# Shaping a minibinder against a Rubrobacter monooxygenase

An aspartate stands out on one helix of the target, a monooxygenase from Rubrobacter, where acidic, basic and hydrophobic side chains of a 69-residue minibinder gather around it. Every structure described here, like every gain, loss or lack of change, comes from computation rather than measurement.

Target sequence: MHVQIITFGLAGLSDEEYRSNCEAIAPAFTQLPGLIGKTWLANAETNTYGGVYLWRDRRAMENYEASDIYRGMLANPHLVGVNARSFSVIEAATSVTSNLDGPDRYEPETRLQYAPGGAVFLP

Starting binder: SEEFEELKRKIAEVLEGGDVNGRIFALQMMLGVENAERKGEEEAYIAESREANEILEEALERARRRRAS

Modelled complex:
């Protein structure tokens, strides 16, 4: 898998307008070949927006970078300071930390006498 | 304006007959066009979107070739 991080600022477009545009266009991104997921980013305090893309492989990302969509982003006068970086995924480590639901408490394995919140294991 | 209406017609043609990448780009451009229309900024949009229009023309040409094959 390959990760792409794109950021930019807005010019002549409000936070609310940008968010509305994202919601309208997001279903169309499901049609991009090799896109596994996209996290859409907003920070109005720093005027920083963008996305974190998870690609099946580097080629899918490179095909996107050659697309009308990507070129249109670079040509869009409302998007300034476009920065793009990409990374291969460290798969084994990533799989260990995938789908965490934020722990409310530490749950050690074994040797538990009792603990609030049910069964636990010592590490 | 007639130029702005022609832009909307090109977008619609790509949305209907374009490839996946062309259709997504056309949708993004349509959202920008509708925003400009709501604000009465059509002429400014045309002046600022020349590069985007070139990309649209390429997508349009691909859409027309698909229809012809």
């Amino acid at each position: 898998m390959h990760v792409q991080i794109i950021t930019f600022g807005l010019a002549g477009l409000s936070d609310e307008e940008y968010r509305s545009n994202c919601e309208a266009i997001a279903p169309a991104f499901t049609q991009l070949p090799g896109l596994i997921g996209k996290t859409w980013l907003a920070n109005a305090e720093t005027n920083t927006y963008g996305g974190v893309y998870l690609w099946r492989d580097r080629r899918a990302m490179e095909n996107y970078e050659a697309s009308d969509i990507y070129r249109g982003m670079l040509a869009n006068p409302h998007l300034v300071g476009v920065n793009a970086r990409s990374f291969s995924v460290i798969e084994a480590a990533t799989s260990v930390t995938s789908n965490l639901d934020g722990p409310d408490r530490y749950e050690p394995e074994t040797r538990l006498q009792y603990a609030p919140g049910g069964a636990v294991f010592l590490p | 304006s007639e130029e702005f209406e022609e832009l909307k017609r090109k977008i619609a043609e790509v949305l209907e007959g374009g490839d996946v990448n062309g259709r997504i780009f056309a949708l993004q451009m349509m959202l920008g066009v509708e925003n400009a229309e709501r604000k009465g900024e059509e002429e400014a949009y045309i002046a600022e979107s020349r590069e985007a229009n070139e990309i649209l023309e390429e997508a349009l040409e691909r859409a027309r070739r698909r229809r012809a094959s």

That aspartate is target Asp68, and the binder meets the surrounding site mainly through its second and third helices. Each step mutates the best design so far. Target residues are labelled as such, and all others belong to the binder.

## Step 1

Problem: What follows from mutating isoleucine 55 to threonine and arginine 62 to lysine, both in helix 3?

Solution: Computed binding goes down sharply. Ile55 lies against target Asp68 and Arg71, and Arg62 forms a salt bridge with that aspartate. The variant cannot be placed reliably. Reduced hydrophobic surface or altered salt-bridge geometry could be responsible.

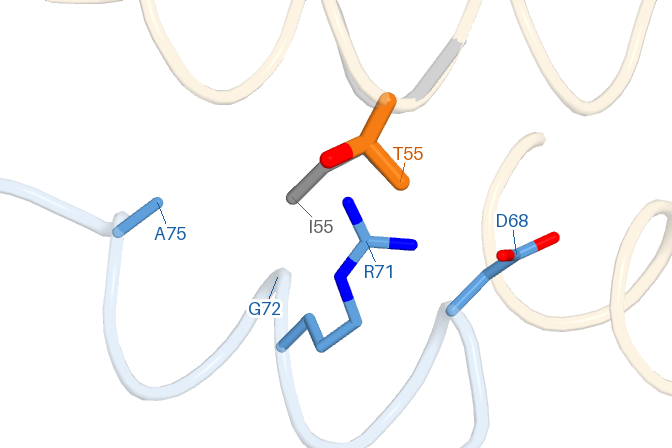
Isoleucine 55 to threonine, overlaid on the earlier pose, with the old side chain gray, the new one orange and target Asp68, Arg71, Gly72 and Ala75 blue. Dashes in these pictures mark polar contacts in a single prediction; the text goes by what most predictions agree on, which may be fewer bonds.

## Step 2

Problem: What about isoleucine 24 to glycine in helix 2, with isoleucine 55 to tyrosine?

Solution: The pair is predicted to be severely damaging. Ile24 normally nestles among target Ala28, Phe29, Leu32 and Ile69. Glycine would vacate that hydrophobic patch, and tyrosine might crowd helix 3, but the variant gives no dependable structure to check either idea.

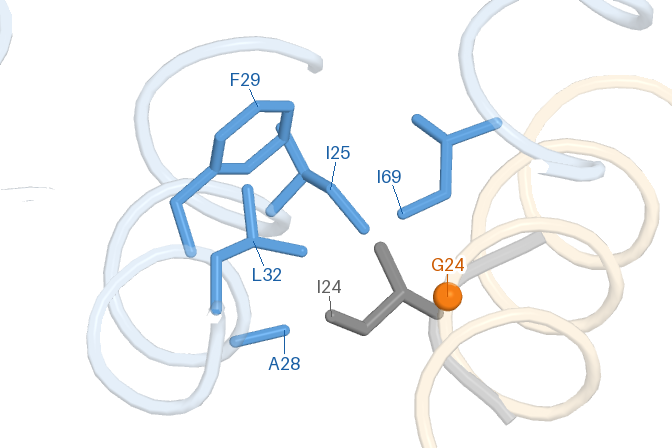
Isoleucine 24 to glycine, overlaid on the earlier pose, near target Ala28, Phe29, Leu32 and Ile69.

## Step 3

Problem: Does mutating lysine 39 to arginine in helix 2 matter?

Solution: It is predicted to be tolerated, without gain, so lysine stays. Both side chains form a salt bridge with target Glu17, suggesting that either positive group serves.

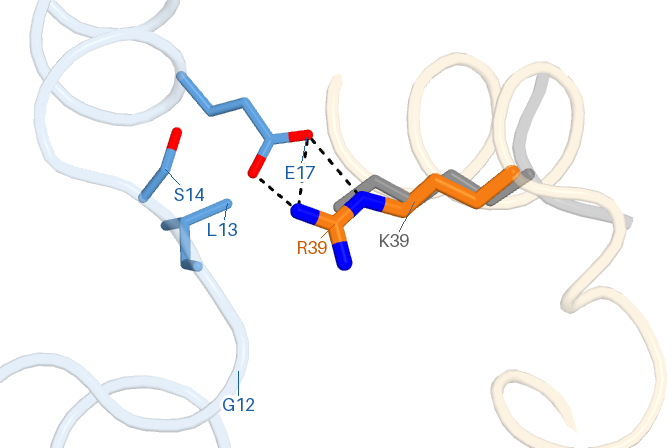
Lysine 39 to arginine beside target Gly12, Leu13, Ser14 and Glu17.

## Step 4

Problem: How does alanine 59 to lysine in helix 3 fare?

Solution: Computed binding drops steeply. Ala59 only grazes target Asp68, and with lysine there is no trustworthy bound arrangement. Although the charges are complementary, a long side chain may not fit here.

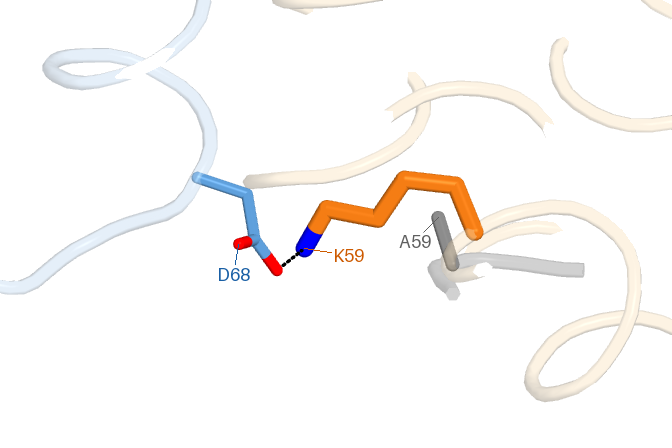
Alanine 59 to lysine near target Asp68.

## Step 5

Problem: What does asparagine 21 to aspartate do, early in the binder's helix 2?

Solution: It is predicted to be strongly advantageous and is carried forward. The asparagine rests against target Ser67. Aspartate keeps that contact, adds target Asp68 and hydrogen-bonds to the backbone of target Asp68 and Ile69. Carboxylates are good partners for backbone NH groups exposed at the start of a helix, which probably outweighs the nearby negative charge. Elsewhere, Tyr45 gains contact with target Pro77, while Ile24 leaves target Leu32.

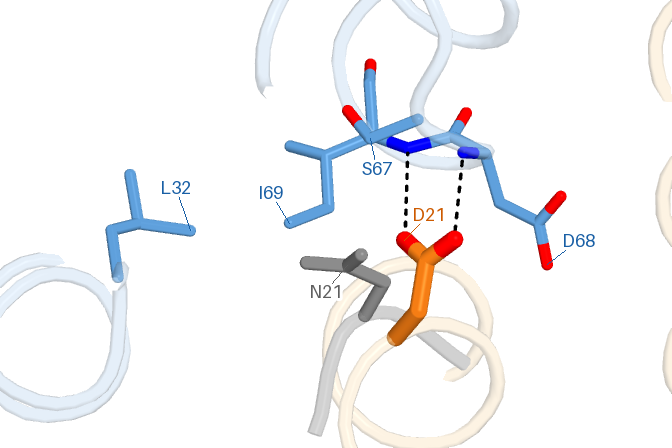
Asparagine 21 to aspartate with target Leu32, Ser67, Asp68 and Ile69.

## Step 6

Problem: What comes of phenylalanine 25 to leucine in helix 2?

Solution: Computed binding goes down. Phenylalanine spans target Asp68 and Gly72, whereas leucine reaches only the aspartate. A flat ring may fit this helix surface better than a branched chain.

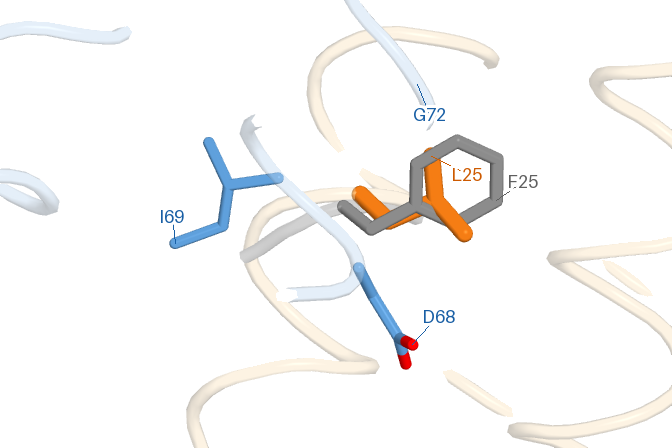
Phenylalanine 25 to leucine facing target Asp68, Ile69 and Gly72.

## Step 7

Problem: How do leucine 31 to lysine in helix 2 and serine 49 to glycine in helix 3 act together?

Solution: They are predicted to be damaging. Lysine retains leucine's contacts with target Asn21 and Ala24, but position 49 and Tyr45 both lose target Pro77. Ile24 regains target Leu32. The cost could come from partly burying a charge or from glycine loosening the helix.

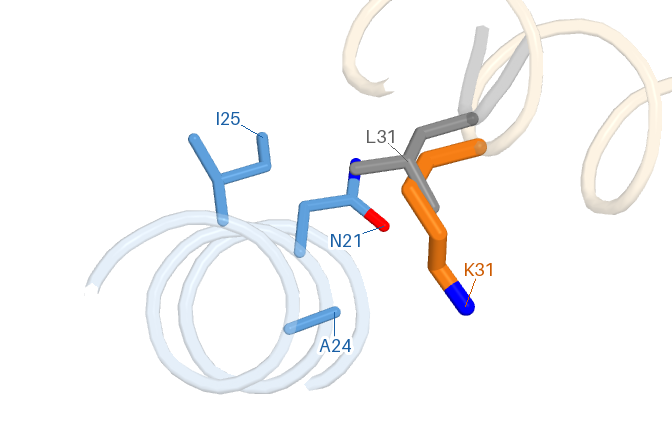
Leucine 31 to lysine beside target Asn21, Ala24 and Ile25.

## Step 8

Problem: What happens with glycine 22 to asparagine in helix 2, plus arginine 62 to histidine?

Solution: Computed binding goes down a long way. Position 22 skims target Asp68 either way, but His62 gives up arginine's salt bridge to it. That loss is a plausible cause, although crowding at position 22 cannot be excluded.

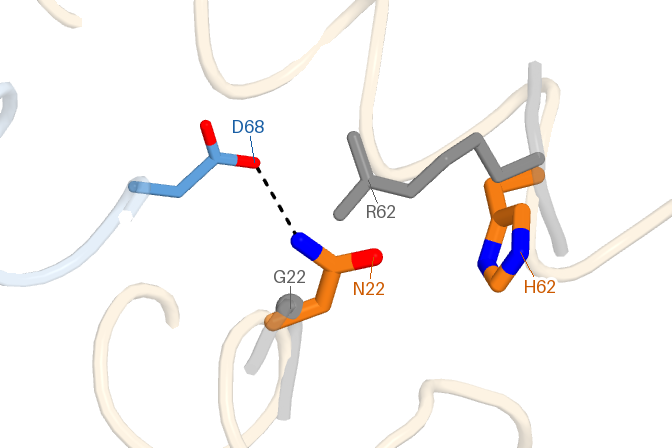
Glycine 22 to asparagine and arginine 62 to histidine around target Asp68.

## Step 9

Problem: What is the effect of phenylalanine 25 to histidine?

Solution: Computed binding holds about level, and phenylalanine stays. Like leucine, histidine keeps target Asp68 and loses target Gly72, so that loss alone cannot explain step 6. The flat ring it shares with phenylalanine may matter more.

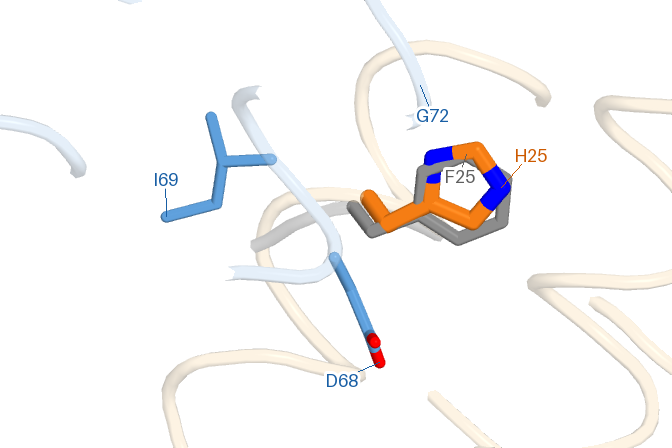
Phenylalanine 25 to histidine facing target Asp68, Ile69 and Gly72.

## Step 10

Problem: How does the design respond to leucine 31 to phenylalanine?

Solution: The mutation is predicted to be tolerated but is not kept. The ring adds target Ile25 to the existing contacts with target Asn21 and Ala24, and Asn35 gains a hydrogen bond to target Glu17. Extra contacts evidently do not guarantee a predicted gain.

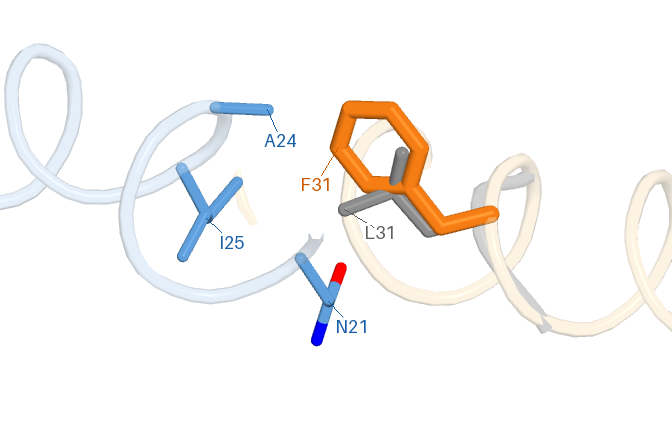
Leucine 31 to phenylalanine beside target Asn21, Ala24 and Ile25.

## Step 11

Problem: Does asparagine 35 to aspartate in helix 2 shift the prediction?

Solution: Computed binding is essentially unchanged, and asparagine remains. Asn35 only brushes the target, while aspartate puts a negative charge near target Glu17 and some contacts elsewhere disappear. Water may screen the repulsion at this peripheral position.

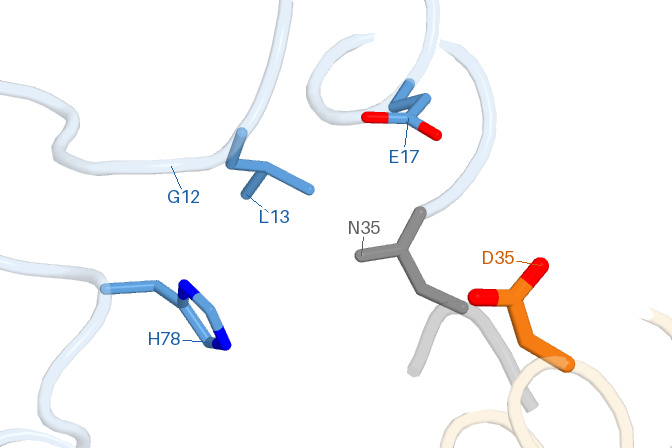
Asparagine 35 to aspartate near target Gly12, Leu13, Glu17 and His78.

## Step 12

Problem: What results from glycine 32 to asparagine in helix 2?

Solution: Computed binding goes up, and Asn32 joins Asp21 in the best design so far. Glycine lies just within reach of target His78, while asparagine lightly meets target Asn21 and Asn76. Phe25 and Gln28 gain target Ile69, although Asp21 loses its hydrogen bond there and Gln28 leaves target Ile25. The benefit may be indirect, through a steadier helix or a resettled interface.

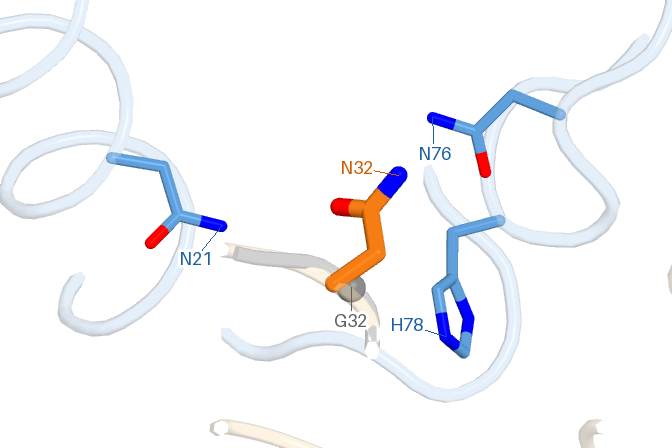
Glycine 32 to asparagine among target Asn21, Asn76 and His78.

## Step 13

Problem: Where does leucine 31 to methionine lead?

Solution: It is predicted to be neutral, so leucine stays. Methionine keeps target Asn21 and trades target Ala24 for Ile25. Together with step 10, this suggests room for several hydrophobic shapes.

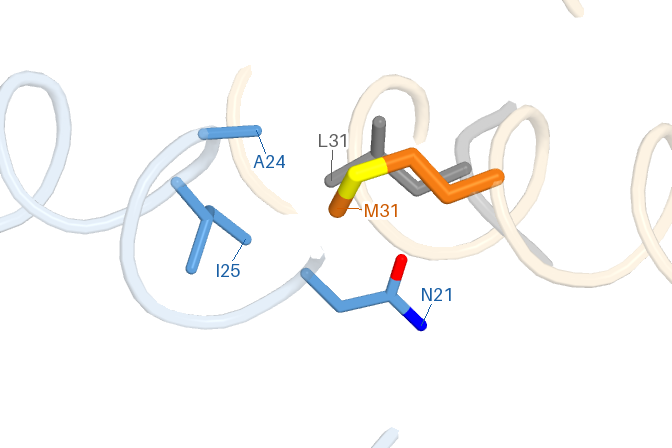
Leucine 31 to methionine beside target Asn21, Ala24 and Ile25.

## Step 14

Problem: What about leucine 27 to methionine and glutamine 28 to methionine, neighbours in helix 2?

Solution: The pair is predicted to be advantageous, and both are kept. Position 27 still meets target Ile25. Met28 spans target Ile25 and Ile69, where glutamine reaches only the latter. Asp21 recovers its backbone hydrogen bond to target Ile69, and Asn32 now hydrogen-bonds to target Asn76 and leans on target His78. Flexible nonpolar chains plausibly suit these isoleucines, though neither mutation can be credited alone.

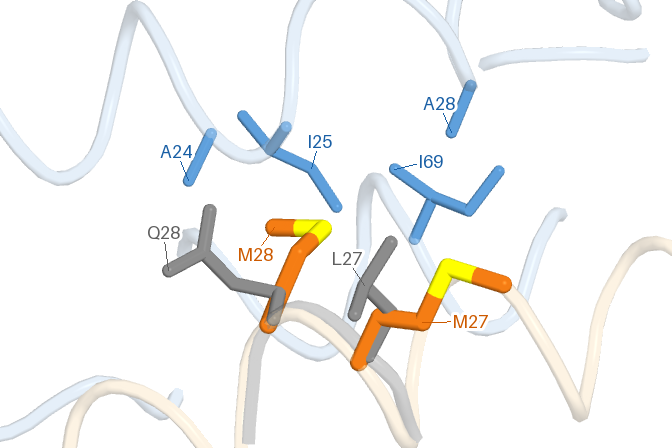
Leucine 27 to methionine and glutamine 28 to methionine with target Ala24, Ile25, Ala28 and Ile69.

## Step 15

Problem: How does lysine 39 to arginine fare alongside serine 49 to asparagine?

Solution: Computed binding goes down heavily. Arginine keeps the salt bridge to target Glu17 and hydrogen-bonds to the backbone of target Gly12. Ser49 has no stable partner at this stage, whereas Asn49 meets target Pro77 as Tyr45 and Glu48 lose it. Asparagine may displace these neighbours, but it is not tested alone.

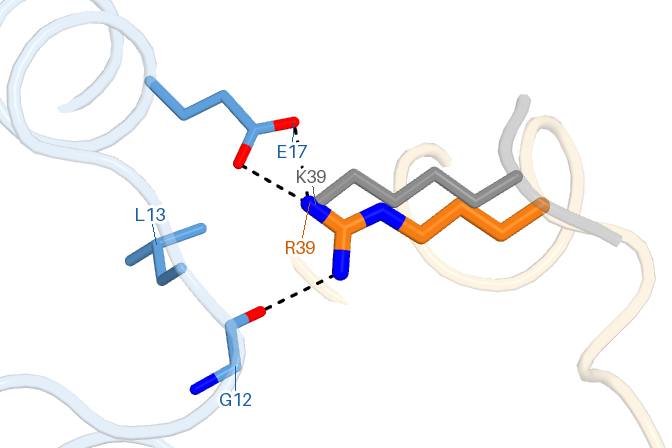
Lysine 39 to arginine near target Gly12, Leu13 and Glu17.

## Step 16

Problem: What does valine 20 to isoleucine do at the start of helix 2?

Solution: Computed binding hardly moves, and valine stays. The larger side chain turns a glancing touch on target Gln31 into firmer contact, apparently of little value at this polar edge.

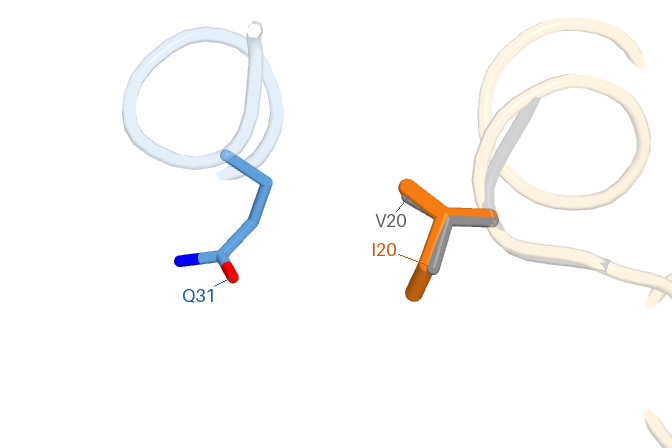
Valine 20 to isoleucine beside target Gln31.

## Step 17

Problem: What follows from asparagine 35 to leucine with lysine 39 to arginine?

Solution: The combination is predicted to be tolerated but is not adopted. Position 35 remains marginal to the interface, and arginine again engages target Glu17 and Gly12. This points further toward Asn49 as the likely trouble in step 15.

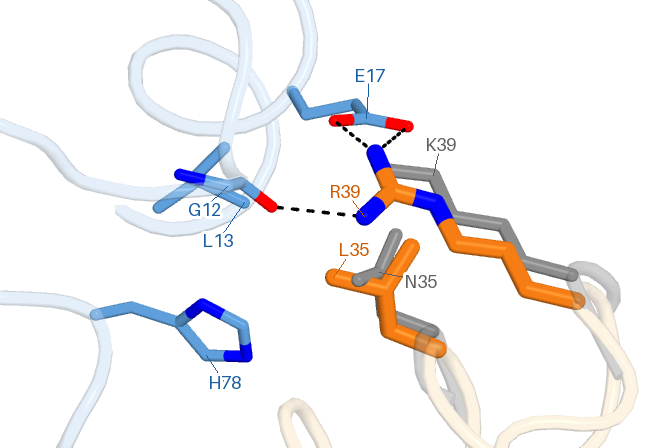
Asparagine 35 to leucine and lysine 39 to arginine near target Gly12, Leu13, Glu17 and His78.

## Step 18

Problem: How does isoleucine 24 to phenylalanine turn out?

Solution: It is predicted to be damaging. Isoleucine touches target Ala28 and Ile69, and the ring additionally reaches target Ile25, Phe29 and Leu32. These contacts do not explain the decline, though the bulk may strain the fit.

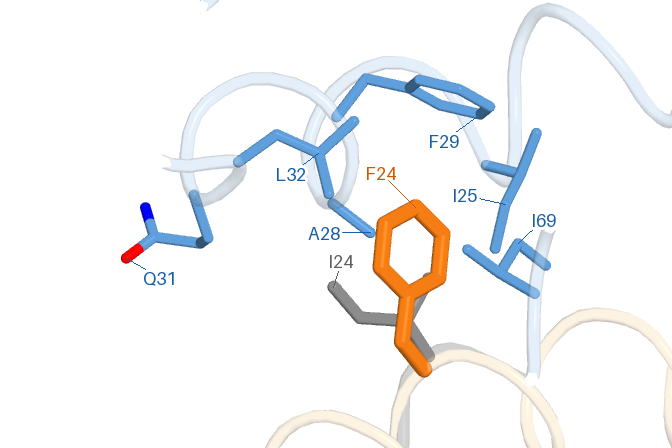
Isoleucine 24 to phenylalanine among target Ile25, Ala28, Phe29, Leu32 and Ile69.

## Step 19

Problem: What happens with serine 49 to asparagine and alanine 59 to valine?

Solution: Computed binding goes down. Asn49 gains target Pro77, and Val59 presses on target Asp68 more than alanine does. However, Tyr45 loses the proline, and Asn32 loses target Asn76 and His78. Both positions feature in earlier setbacks, so either mutation could be responsible.

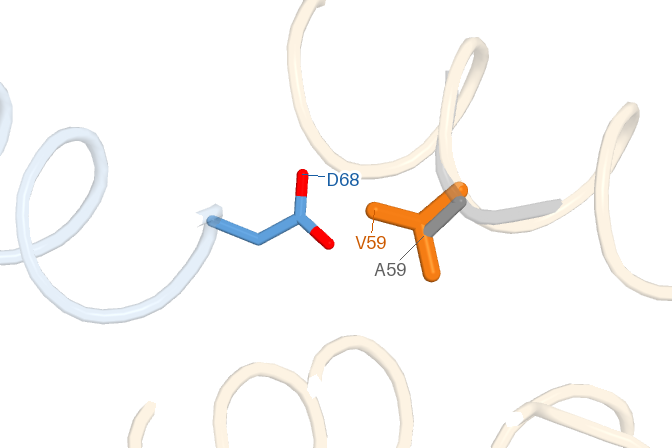
Alanine 59 to valine beside target Asp68.

## The resulting design

The best design overall comes from step 14: SEEFEELKRKIAEVLEGGDVDGRIFAMMMMLNVENAERKGEEEAYIAESREANEILEEALERARRRRAS

It carries asparagine 21 to aspartate, leucine 27 to methionine, glutamine 28 to methionine and glycine 32 to asparagine. Its computed binding is far better than the starting binder's, and its interface is predicted with confidence.

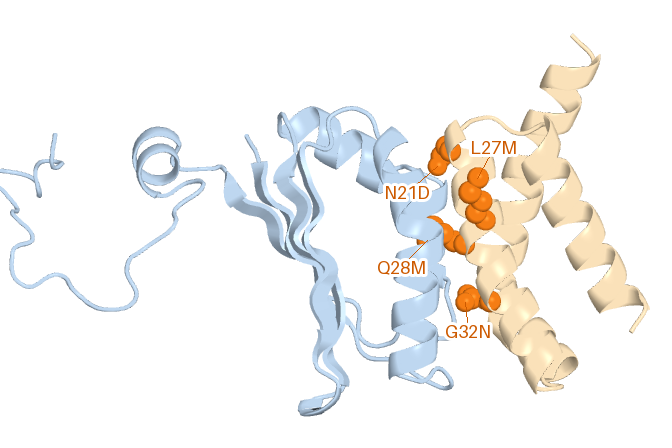
The final complex, with the target pale blue, the binder pale orange and side chains that differ from the start as orange spheres.

## What does this target want from a binder?

Along helix 2, the predictions favor aspartate at position 21, accepting hydrogen bonds from the backbone of target Asp68 and Ile69. They also favor hydrophobic cover for target Ile25, Ala28 and Ile69, supplied by isoleucine at 24 and the methionine pair at 27 and 28. A flat ring suits position 25, several nonpolar side chains suit 31, and asparagine at 32 reaches target Asn76. Either lysine or arginine at 39 pairs with target Glu17.

Along helix 3, the favored design keeps Ile55 against target Asp68 and Arg71, with Arg62 and Glu58 supplying their respective opposite charges. Tyr45 and Glu48 rest on target Pro77.

The predictions argue against phenylalanine at 24, leucine at 25 and lysine at 59. With less certainty, because those mutations come in pairs, they also discourage glycine at 24, lysine at 31 and replacing Gly22, Ser49, Ile55 or Arg62. Positions 20 and 35 look forgiving, while 49 and 59 appear best left as serine and alanine.